Student: How does a small helical binder grip a surface where exposed aromatic and greasy side chains lie among charged and polar ones? Covering the first kind can mean taking water from the second.

Tutor: That is the problem at this site on a DUF642 domain-containing protein from Pentapetalae. Every structure here, and every gain, loss or unchanged result, is a computed estimate rather than a measurement.

Student: The target sequence is: MFRNVSLGVLLPTNLDEEITSLPGWTVESNRAVRYIDSYHFSVPGGKRAIELLSGKEGIISQMVETTPNKAYTMTVSLGHAGDKCKQPMAIMAFAGDQAQNVHYTPNSNSTFQTANLNFTAKADRTRIAFYSVYYNTRTDDMSSLCGPVVDDVRK

The starting 64-residue minibinder is: DEDFEAFMSRLISLFLRFLRGSGNRSDDEEAFIAALEEAGKNSGNPEFKRMVEKFRRLFRLLFR

What does the binder substitution F15L do?

Tutor: Phe15 sits in helix 1, with no contacts we can assign, because the starting design has no reliable placement on the target. The substitution is predicted to be harmful. The mutant is also unplaced, so contacts offer no explanation.

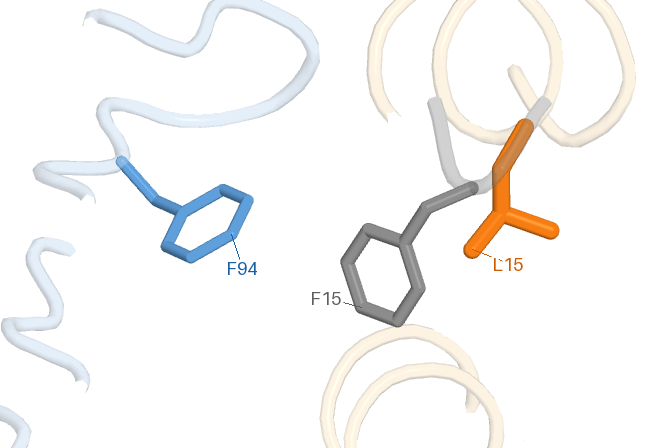
F15L near target Phe94, with the old side chain gray, the new one orange and target residues blue. In every panel, a dashed line is a polar contact in that particular model; a bond that most other predictions lack is treated as absent in the text.

Student: What about R20T with R50K?

Tutor: These arginines lie in helices 1 and 3, again without known partners. Together the substitutions are predicted to be harmful. The binding position stays uncertain, and neither can be singled out.

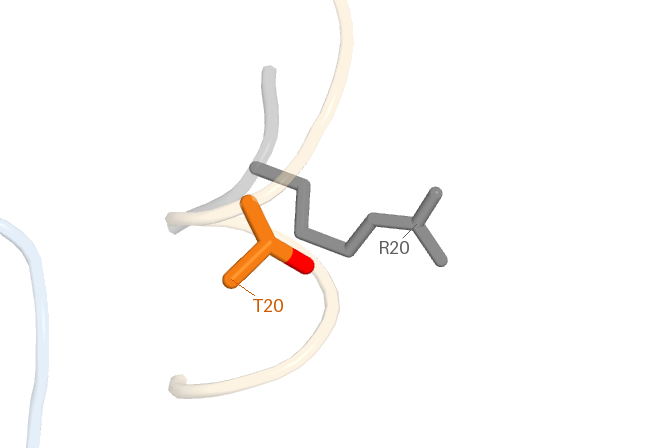
R20T, with the old binder laid onto the new pose and no target residue close enough to draw.

Student: And M8H?

Tutor: Met8, in helix 1, has no dependable contacts either. This one is predicted to be helpful. His8 hydrogen-bonds to target Tyr131 and rests against Val133, so a ring that can both pack and make a directional bond may help locate the helix. The mutant becomes the best design so far.

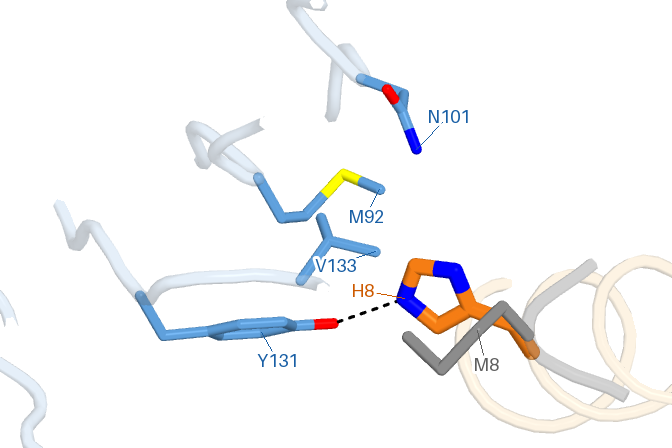
M8H near target Met92, Asn101, Tyr131 and Val133, with the old binder laid onto the new pose.

Student: With His8 in place, how do E47L and R50D fare?

Tutor: In helix 3, Glu47 just grazes target Tyr135, while Arg50 lies against target Glu57 and Tyr135. The pair is predicted to be harmful, and the binder loses its defined placement. Aspartate might repel target Glu57, but the leucine could contribute too.

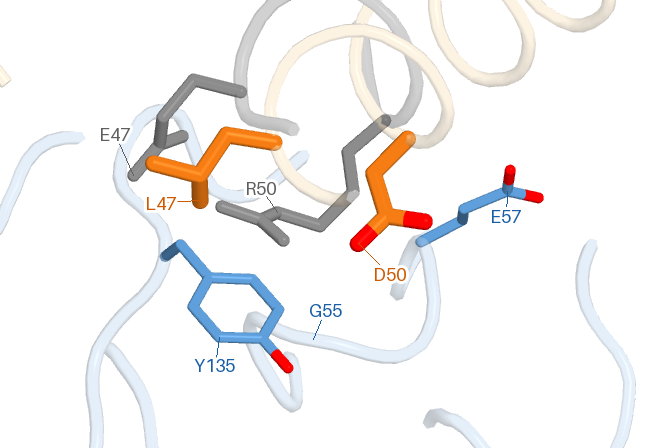
R50D and E47L near target Gly55, Glu57 and Tyr135.

Student: What happens with L16E?

Tutor: Leu16, in helix 1, contacts target Gln98 and Ala99. The prediction is that glutamate is harmful. No trustworthy pose emerges, perhaps because a charge is costly to bury where leucine fits.

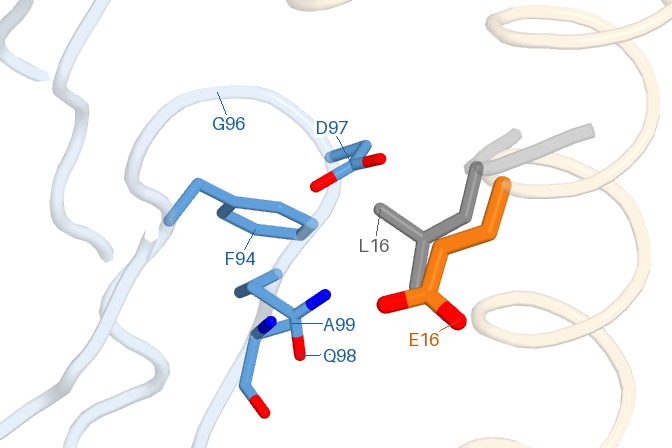
L16E near target Asp97, Gln98 and Ala99, with the mutant laid onto the earlier design's pose.

Student: What about L62F?

Tutor: Leu62, near the end of helix 3, makes no consistent contact with the target. The substitution is predicted to be very helpful. Phe62 meets target Phe94, Arg127 and Ala129, so the larger ring probably covers surface that leucine cannot reach. Binder Lys54 also trades its salt bridge with target Glu57 for a hydrogen bond to that residue's backbone. With His8 and Phe62, this is now the best design so far.

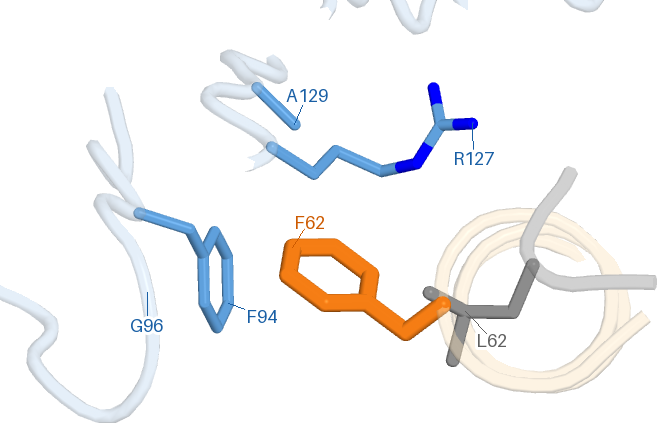
L62F near target Phe94, Gly96, Arg127 and Ala129.

Student: And L58A, one turn back?

Tutor: Leu58 nestles among target Ile59, Phe94 and Tyr131. Alanine is predicted to be very harmful. It keeps only Phe94, and binder Lys54 loses its bond to the target Glu57 backbone. A lone methyl likely leaves this hydrophobic patch underfilled.

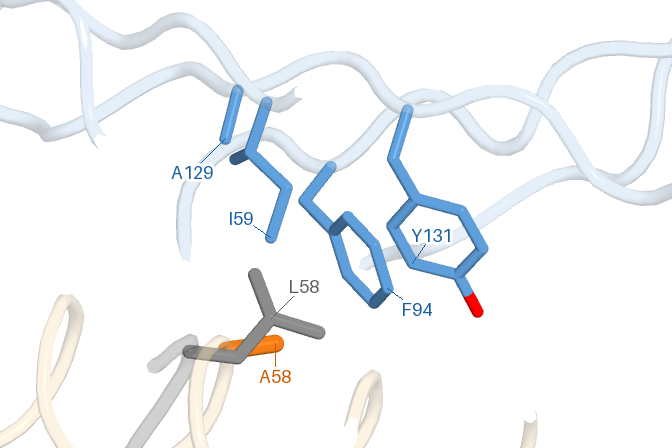
L58A among target Ile59, Phe94, Ala129 and Tyr131.

Student: How does I12M with K54R compare?

Tutor: Ile12, in helix 1, touches target Met92. Lys54, in helix 3, lies along target Glu57 and Tyr131 and bonds to the backbones of Glu57 and Ser132. This mutant's substitutions are predicted to be harmful. Met12 adds target Phe94 and Tyr131, while Arg54 leaves Glu57 and bonds to the Ser132 and Val133 backbones. Binder Met51, Arg57 and Phe62 each lose some packing, so the new side chains may disturb the fit, though we cannot say which does.

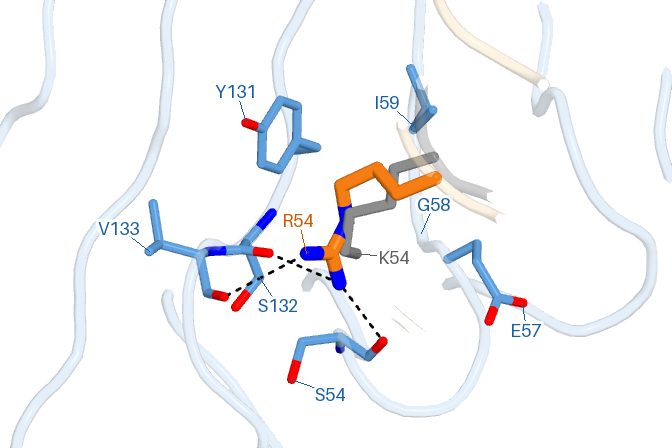
K54R near target Glu57, Ile59, Tyr131, Ser132 and Val133.

Student: What does L16P do?

Tutor: Again the leucine against target Gln98 and Ala99 is replaced. Proline is predicted to be severely harmful, and the binder has no reliable placement. Lacking a backbone NH, proline probably distorts helix 1 as well as giving up leucine's packing.

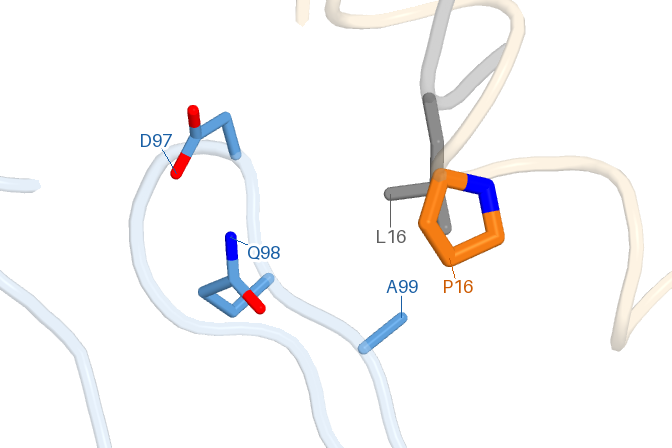
L16P near target Asp97, Gln98 and Ala99.

Student: And L61F?

Tutor: Binder Leu61, in helix 3, touches target Glu28, Ser61 and Arg127, and its backbone hydrogen-bonds to Arg127. The swap is predicted to be harmless, leaving things about level. Phe61 keeps those contacts and adds target Thr26 and Ile59, but binder Arg57 loses Ile59. Extra bulk seems to earn little on this mostly polar patch, and Leu61 stays.

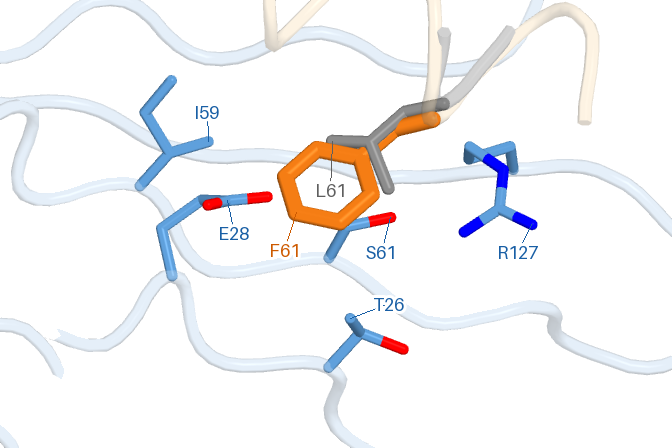
L61F near target Thr26, Glu28, Ile59, Ser61 and Arg127.

Student: What about R20G together with L61D?

Tutor: Arg20, in helix 1, lies against target Asp97 and hydrogen-bonds to its backbone and to Gln98. Leu61 has the contacts just described. The combination is predicted to be very harmful. Gly20 loses those partners, making a backbone bond to target Lys122 instead. Asp61 forms a salt bridge with target Arg127 but sits near the like charge of Glu28. Lost arginine contacts, a floppier helix or repulsion could each be responsible.

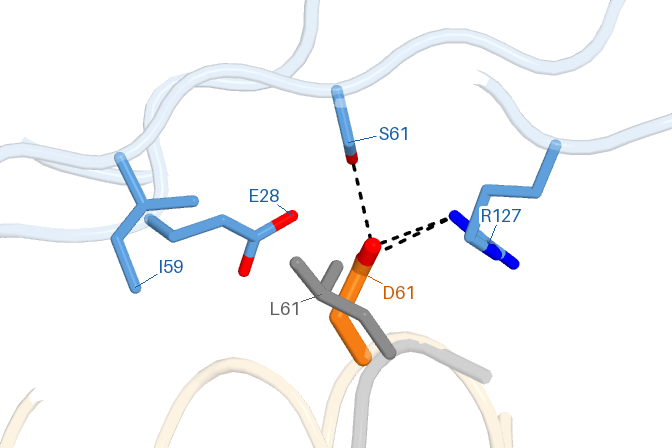
L61D near target Glu28, Ile59, Ser61 and Arg127.

Student: How does F4L fare?

Tutor: Phe4, early in helix 1, rests on target Tyr134. Leucine is predicted to be harmful here. It makes no lasting contact, and neighboring binder Glu5 loses its packing on Tyr134 too. The aromatic ring probably holds this end of the helix against the target loop.

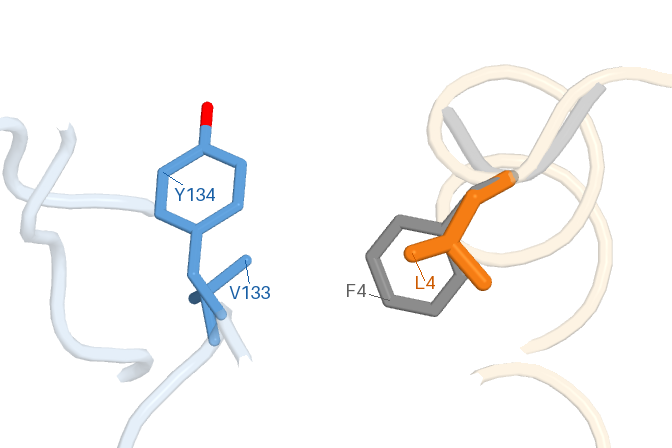
F4L near target Val133 and Tyr134.

Student: And L61I?

Tutor: Leu61 again starts against target Glu28, Ser61 and Arg127. Isoleucine is predicted to be harmless, with no real gain. It drops Ser61 but keeps the others and the backbone bond, suggesting that exact shape matters little here. The best design so far is unchanged.

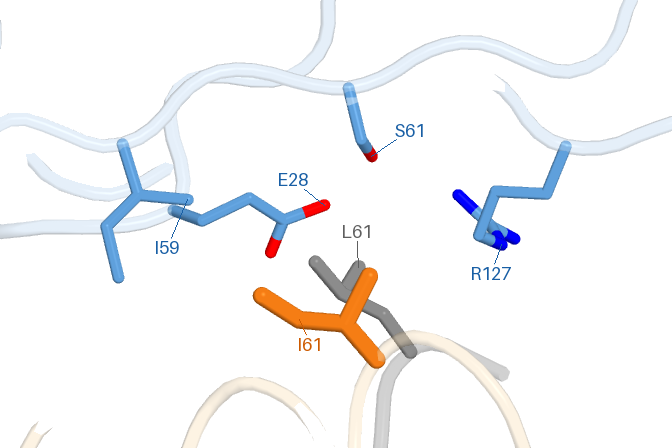
L61I near target Glu28, Ile59, Ser61 and Arg127.

Student: What happens with E47Q and L61A?

Tutor: Glu47 only brushes target Tyr135, and Leu61 has those same partners. The two together are predicted to be helpful. Gln47 settles onto Tyr135, while Ala61 keeps target Glu28 and the backbone bond to Arg127. Binder Arg64 gains a salt bridge with target Glu28, though that also appears with L61I, without overall benefit. A neutral amide may suit the tyrosine, or alanine may give its neighbors room; the effects cannot be separated. Both join His8 and Phe62 in the best design so far.

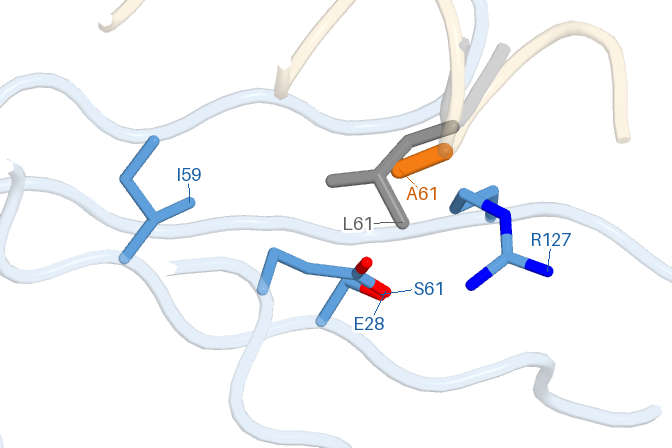
L61A near target Glu28, Ile59, Ser61 and Arg127.

Student: On that background, what does F4M do?

Tutor: Phe4 now touches both target Val133 and Tyr134. The substitution is predicted to be harmful. Met4 finds no stable contact, and binder Glu5 loses its hydrogen bond and packing with Tyr134. As with leucine, being hydrophobic seems insufficient without the ring.

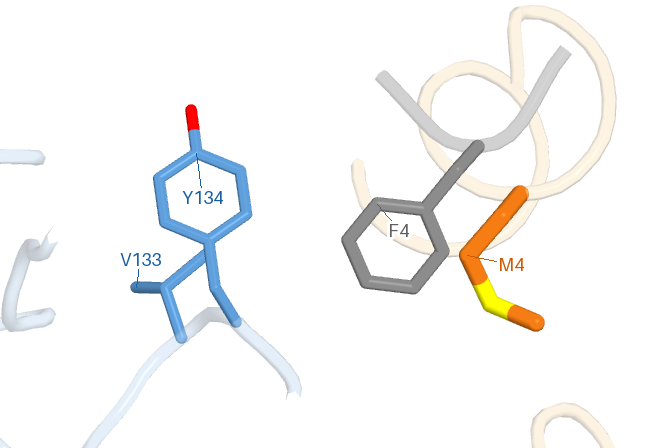
F4M near target Val133 and Tyr134.

Student: What about K54N?

Tutor: Lys54 runs along target Glu57, Ile59 and Tyr131, bonding to the Glu57 and Ser132 backbones. Asparagine is predicted to be strongly harmful. It bonds to the target Lys56 backbone instead and keeps Glu57 and Ile59, but both it and binder Met51 are off Tyr131. A short polar side chain probably covers that ring poorly.

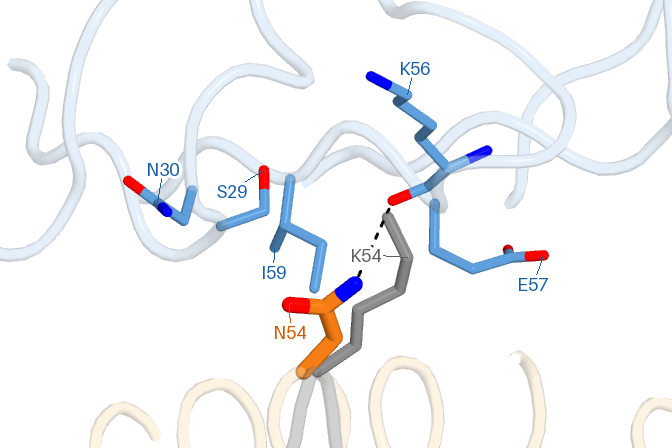
K54N near target Asn30, Lys56, Glu57 and Ile59, with the old binder laid onto the new pose.

Student: And K54I?

Tutor: The same lysine packing and backbone bonds are at stake. This substitution is predicted to be harmless, about even with the best design so far, so Lys54 stays. Ile54 makes neither hydrogen bond, yet still covers target Glu57, Ile59 and Tyr131. That suggests hydrocarbon packing can do the job without the charge, although small gains elsewhere, such as binder Leu16 meeting target Phe94, may compensate.

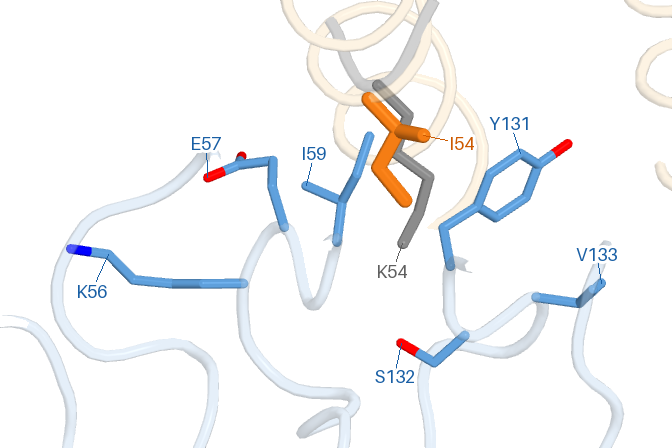
K54I near target Glu57, Ile59, Tyr131, Ser132 and Val133.

Student: Which design comes out best overall?

Tutor: The one carrying M8H, E47Q, L61A and L62F. It is predicted to be far better than the start, with a confidently modelled interface.

Its sequence is: DEDFEAFHSRLISLFLRFLRGSGNRSDDEEAFIAALEEAGKNSGNPQFKRMVEKFRRLFRAFFR

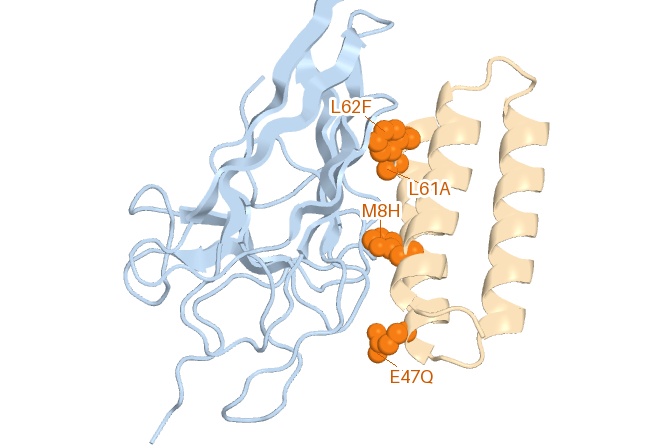
The final complex, with the target pale blue, the binder pale orange and side chains that differ from the start as orange spheres.

Student: So what does this target want from a binder?

Tutor: The predictions favor helices 1 and 3 covering the strand surface around target Phe94 and Tyr131. On the binder, that means a bulky hydrophobe such as Leu58 in the middle, Phe62 reaching target Phe94, Arg127 and Ala129, and His8 packing and hydrogen-bonding at target Tyr131. They also favor an aromatic at position 4 against target Tyr134, leucine at 16 against target Ala99, and enough hydrocarbon at 54, from lysine or isoleucine, to span target Glu57, Ile59 and Tyr131. Position 61 tolerates several nonpolar shapes, and alanine there is favored in combination with Gln47.

They disfavor alanine at 58, asparagine at 54, leucine or methionine at 4, and glutamate or proline at 16. Aspartate at 50 or 61, near the target's glutamates, is also suspect, though that evidence comes only from paired substitutions.